Engineer: The target is a pentapeptide repeat-containing protein: MFSFKFDNCIMDYCTFYGTKLDKTHFIKCSLKEVDFSEANLSSSFFTESDLTGALFSNTNLQKTNFRTATNFAIDPEFNKMKEAKFNSFQLEGLLYKYGLDVE

The starting minibinder is: DDKELIIKGFSASVKDPNDKESNGKAILEFLDADEKDGIISINFKLVTKDGKSATFQITFDLDTKKFEVKEKKKDPDLNATLDVKSIELKN

This is the structural model for those sequences.
């Protein structure tokens, strides 16, 4: 059995729909508009990776590390997010659907 | 004994001579990955907006530590590439 680490990869517009990606590490990756719907990303890392437009729907994000990820938009009501890790200055990505006026 | 495959410098692109605005914006599908007989195979498919596609396979030989990227299937007139700079195995 093996696991993946993607280092300095461009995977824009990729779909990982319904895939098993637990403990997967994305390092310095461009992940623009990637579809992670239905995927298992538990205990995975998005280290210094750009998640602009990436879709997370019914995704297992338990313990997933977003602390250095950028530009994510994730709806906590539609994903499993227990113990997911974030940088406190970037939490707006969890509230995007409410259209908040934040300064 | 958990093996970790480190894929570095992956990129994929498509050039459709009939639609320059779509160049570099094809959908990249992760199809599957498997290990058989000491070879790890990872399959990706690039699909354009008009449904043309190209399928690529990355192989990594666990014994020799060498990798290869092969185009397995491609629609005519589609110019598609998938590149990988290096692959490392960590045991």

Analyst: All structures and binding outcomes here are computed, not measured.

Engineer: Would D1G/E29V raise or lower predicted binding?

Analyst: Neither; binding likely stays about the same, so the starting design remains the baseline. Binder Gly1 gives up a marginal contact with target Met1, while Val29 rests against target Thr15 as the glutamate does.

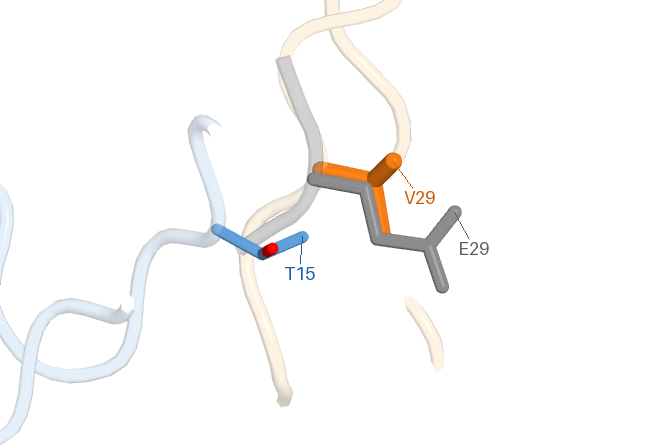
E29V beside target Thr15, with the old side chain gray, the new one orange and the target blue. These views use one predicted model apiece and draw its polar contacts as dashes; the text follows the consensus of the predictions, so the two can differ.

Engineer: Does I7V damage the interface?

Analyst: No, binding likely holds. The shorter valine loses target Phe4 but keeps Phe6 and the backbone hydrogen bonds to Lys5 and Asp7. Binder Gly9 also loses its bond to target Asn8. Neutral swaps like this are not kept.

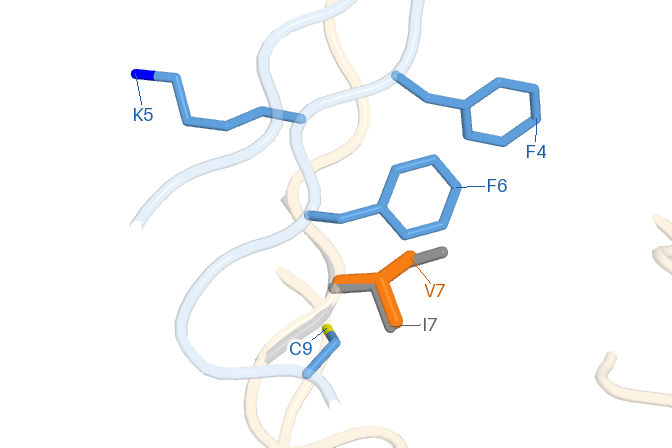
I7V with target Phe4, Lys5, Phe6 and Cys9.

Engineer: What is the expected outcome of E4I?

Analyst: Improved binding is predicted, and this variant becomes the baseline. Binder Glu4 forms a salt bridge with target Lys5, whereas isoleucine only grazes Ser3 and Lys5, so the contacts don't explain the gain. Perhaps the beta-branched side chain steadies the binder's first strand, which pairs with the target.

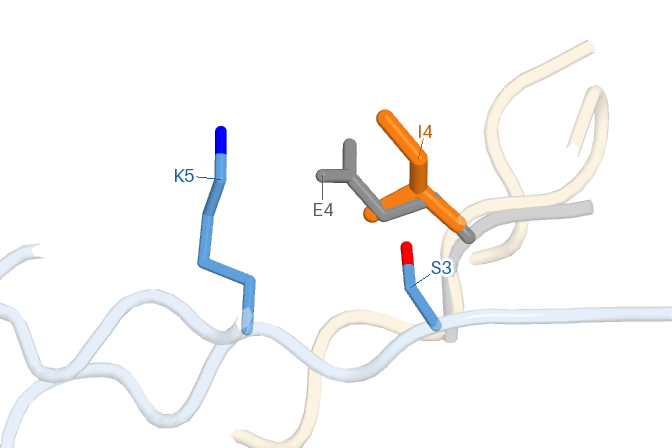
E4I with target Ser3 and Lys5.

Engineer: Is K25N/A33I bad news for binding?

Analyst: Yes, the prediction is weaker binding. Binder Asn25, in a loop, loses a faint contact with target Tyr13. In the third strand, Ala33 touches target Phe2 and Phe4, but isoleucine meets only Phe4, which binder Ile7 and Ile42 no longer reach. That suggests crowding, though either swap could be responsible.

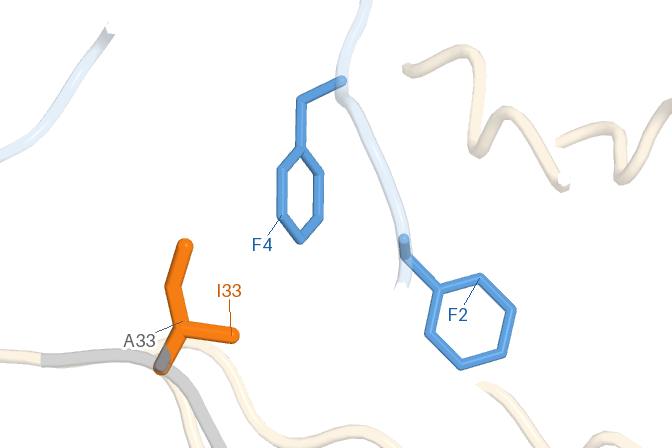
A33I with target Phe2 and Phe4.

Engineer: Would F44T compromise the binder's hold?

Analyst: Yes, it likely would. Phe44, in the binder's fourth strand, lies against target Met11, and the small, polar threonine loses that contact. Binder Leu28 and Phe30 also lose backbone bonds to target Tyr13 and Thr15, so the ring may support the neighboring strand's pairing.

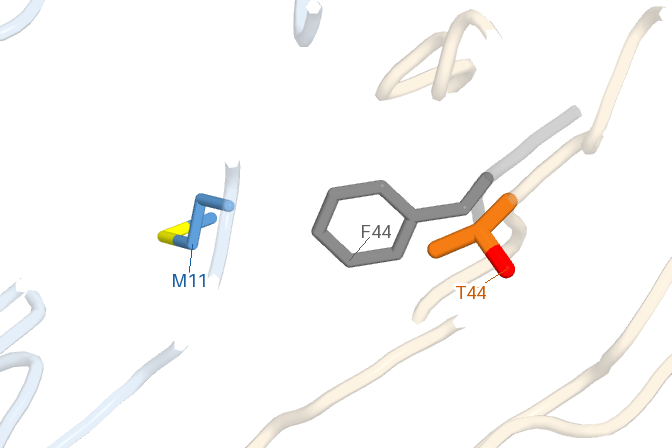
F44T with target Met11.

Engineer: Relative to the baseline, would F10P raise or lower predicted binding?

Analyst: Lower it, most likely, and by a lot. Phe10, in the binder's second strand, contacts target Cys9 and Met11 and bonds to the Ile10 backbone. Proline keeps only Cys9, and binder Gly9 and Leu28 lose backbone bonds too. Its rigid ring and missing amide hydrogen plausibly disrupt the pairing.

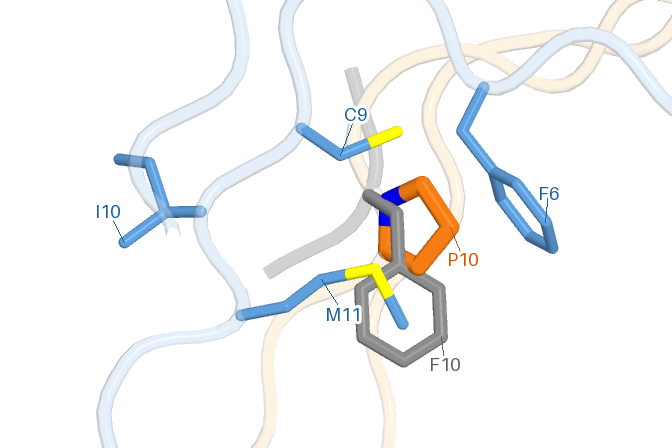
F10P with target Phe6, Cys9, Ile10 and Met11.

Engineer: Does I6L/I42V damage the interface?

Analyst: No, binding likely holds near the baseline. Binder Leu6 still meets target Lys5, and Val42 still meets target Phe4, now joined by binder Phe30. Both swaps preserve hydrophobic character, which may be enough here.

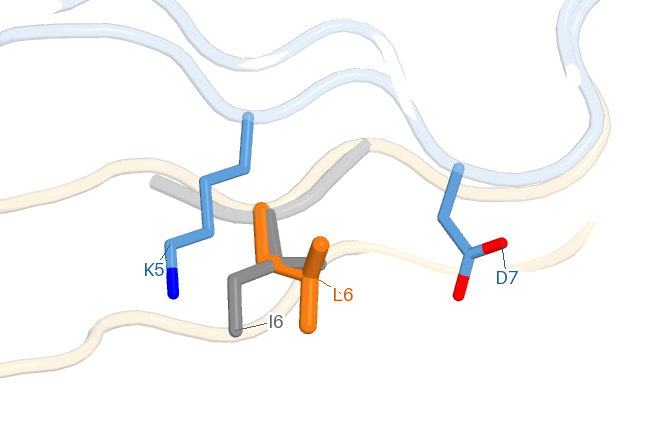
I6L with target Lys5 and Asp7.

Engineer: What is the expected outcome of L5F?

Analyst: Diminished binding is predicted. This first-strand residue keeps its backbone bonds to target Ser3 and Lys5 and its contact with Phe4, and even adds Phe2. The contacts don't account for the drop, though the ring may fit less comfortably than leucine.

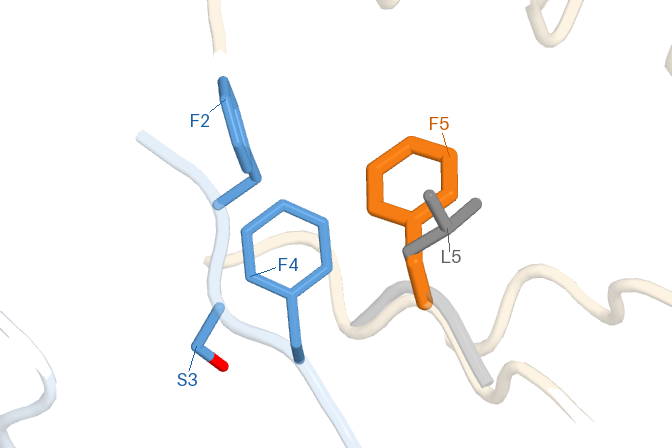
L5F with target Phe2, Ser3 and Phe4.

Engineer: Is I7V bad news now that the baseline carries E4I?

Analyst: No, it is predicted to be neither good nor bad. Valine again loses target Phe4 while keeping Phe6 and the backbone bonds, suggesting that isoleucine's extra carbon is dispensable.

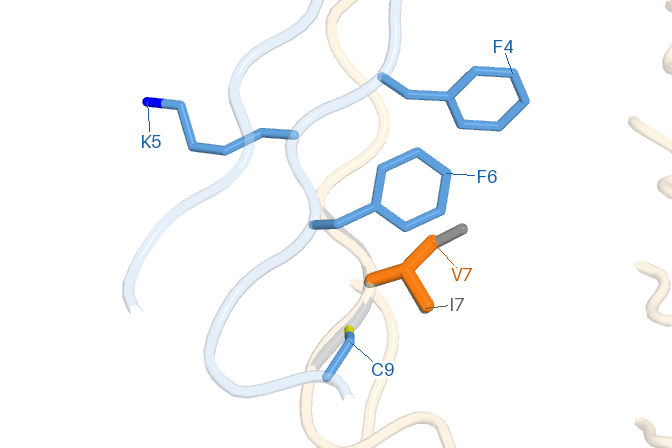
I7V with target Phe4, Lys5, Phe6 and Cys9.

Engineer: Would I7L/K8Q compromise the hold?

Analyst: Yes, it would likely loosen. Binder Leu7 retains isoleucine's contacts, and Gln8 adds a hydrogen bond to target Asp7, so no lost contact explains it. The cost could come from removing beta-branching in the strand or a positive charge beside that aspartate.

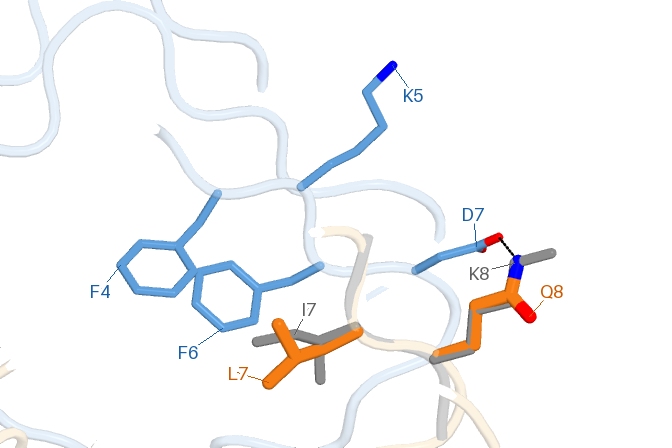
I7L/K8Q with target Phe4, Lys5, Phe6 and Asp7.

Engineer: Does the D2E variant enhance predicted binding?

Analyst: No, predicted binding is essentially unaltered. Binder Asp2 only brushes target Met1, while the longer glutamate reaches Phe2 and hydrogen-bonds to Ser3. Contacts made from a terminal loop may be too mobile to add much.

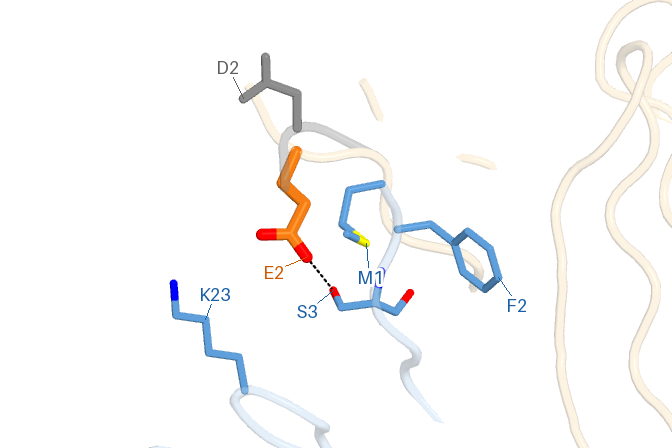
D2E with target Met1, Phe2, Ser3 and Lys23.

Engineer: Would K8R/L28Y raise or lower predicted binding?

Analyst: Neither, most likely. Binder Arg8 gains a salt bridge to target Asp7, and binder Lys25 gains one to target Glu33. In the third strand, Tyr28 keeps leucine's contact with target Cys14 and its backbone bonds to Tyr13 and Thr15. The new charge pairs may barely repay the cost of shedding water.

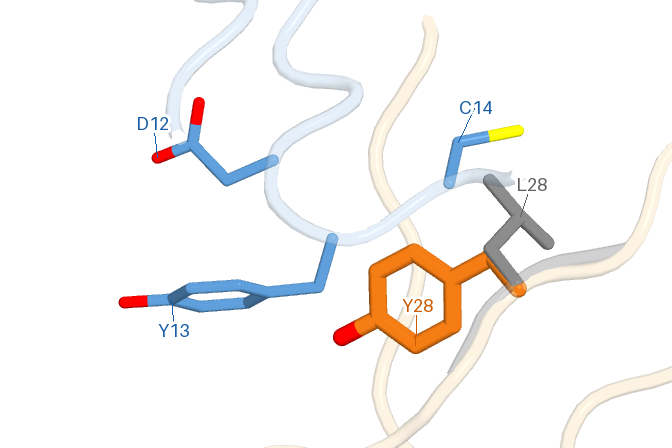
L28Y with target Asp12, Tyr13 and Cys14.

Engineer: Does I6L alone damage the interface?

Analyst: No, binding likely stays level. Either side chain lies against target Lys5, so the exact branching seems unimportant at this binder position.

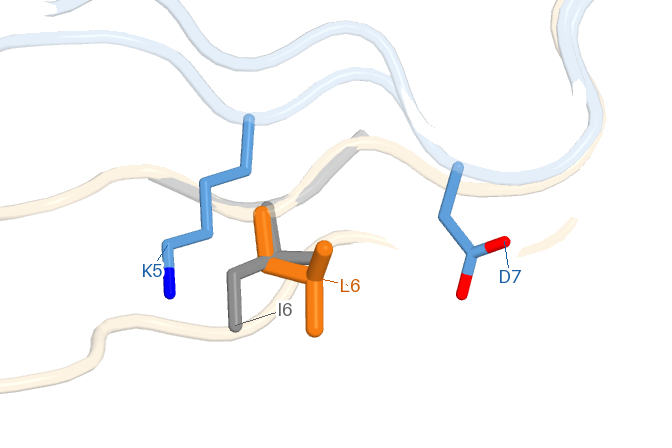
I6L with target Lys5 and Asp7.

Engineer: What is the expected outcome of F10V/A33W?

Analyst: Binding is expected to diminish. Binder Val10 keeps target Cys9 and the Ile10 backbone bond but falls short of Met11. Trp33 still touches target Phe2 and Phe4, while binder Glu35 loses Phe2 and binder Gly9 loses its bond to target Asn8. Too little bulk at position 10, too much at 33, or both could be the cause.

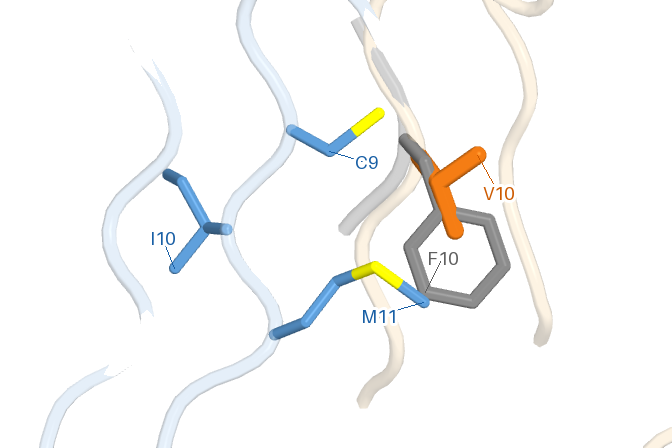
F10V with target Cys9, Ile10 and Met11.

Engineer: Is L28Q/F30Y bad news for binding?

Analyst: No, the prediction is good news, and both swaps join E4I in the baseline. Binder Gln28 keeps leucine's contacts, reaches target Met11 and hydrogen-bonds to the Asp12 backbone, which leucine's side chain cannot do. Binder Tyr30, like phenylalanine, bonds to the backbone of target Thr15 and rests on Phe16 and Thr19. The new contacts are glutamine's, but neither swap appears alone, so the credit belongs to the pair.

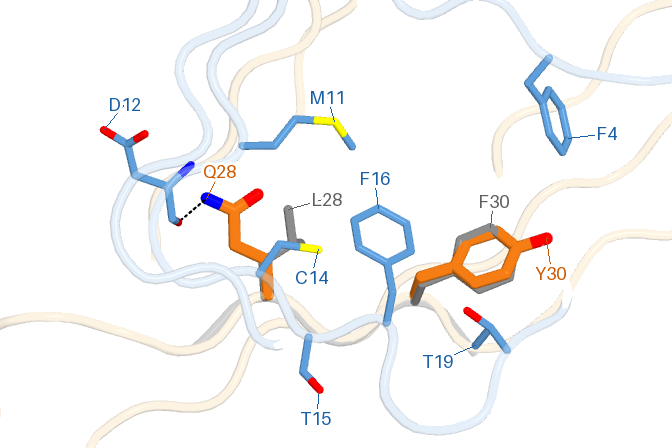
L28Q/F30Y with target Met11, Asp12, Cys14, Thr15, Phe16 and Thr19.

Engineer: Would F10M compromise the hold?

Analyst: Yes, it likely would. Methionine keeps the ring's contacts and adds target Phe6, but binder Gln28 and Phe44 both lose target Met11. Phenylalanine may organize the packing there in a way that a flexible chain cannot.

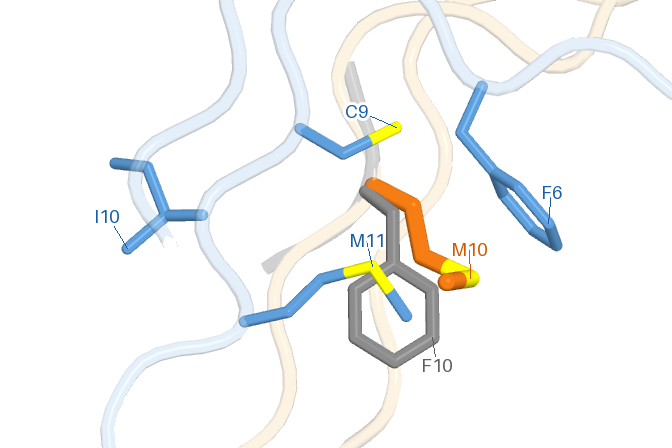
F10M with target Phe6, Cys9, Ile10 and Met11.

Engineer: Does the I7M/K8M variant enhance predicted binding?

Analyst: No, it sharply reduces predicted binding, and the binder shifts. Its Met8 takes over Ile7's contact with target Phe4 and backbone bonds to Lys5 and Asp7, while binder Lys3 and Leu5 lose their bonds to target Ser3. The first strand appears to slip by one residue, perhaps because a hydrophobic position 8 competes for position 7's place, though the two swaps' effects can't be separated.

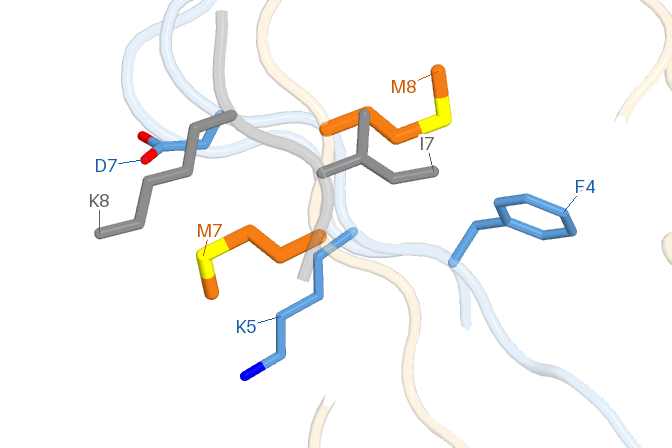
I7M/K8M with target Phe4, Lys5 and Asp7, the old binder laid onto the new pose.

Engineer: Which design is best overall?

Analyst: The one carrying E4I/L28Q/F30Y, which has a confidently modelled interface and is predicted to bind far better than the start: DDKILIIKGFSASVKDPNDKESNGKAIQEYLDADEKDGIISINFKLVTKDGKSATFQITFDLDTKKFEVKEKKKDPDLNATLDVKSIELKN

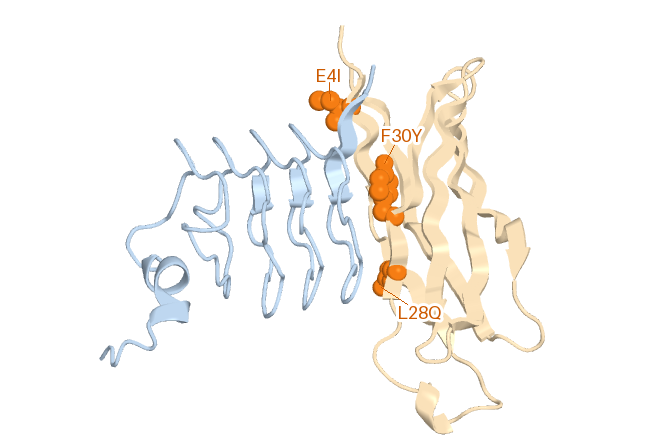
The final complex, with the target pale blue, the binder pale orange and the E4I/L28Q/F30Y side chains as orange spheres.

Engineer: What does this target want from a binder?

Analyst: The predictions favor backbone pairing along two stretches. Binder residues 3, 5, 7, 9 and 10 pair with the target between Met1 and Ile10, and binder residues 28 and 30 pair with target Tyr13 and Thr15.

Around that pairing, they favor aliphatic side chains against the target's Phe4 and Phe6: leucine at binder position 5, and isoleucine or valine at 7. Target Met11 is best served by phenylalanines at binder positions 10 and 44. Isoleucine is preferred to glutamate at 4, and glutamine at 28 does well together with tyrosine at 30. Alanine at 33 and a positive charge at 8 look worth keeping, though that evidence comes from paired swaps.

The predictions argue against proline or methionine at 10, phenylalanine at 5, threonine at 44, and changes that shift the first strand's register. Extra salt bridges or side-chain hydrogen bonds do not reliably improve predicted binding.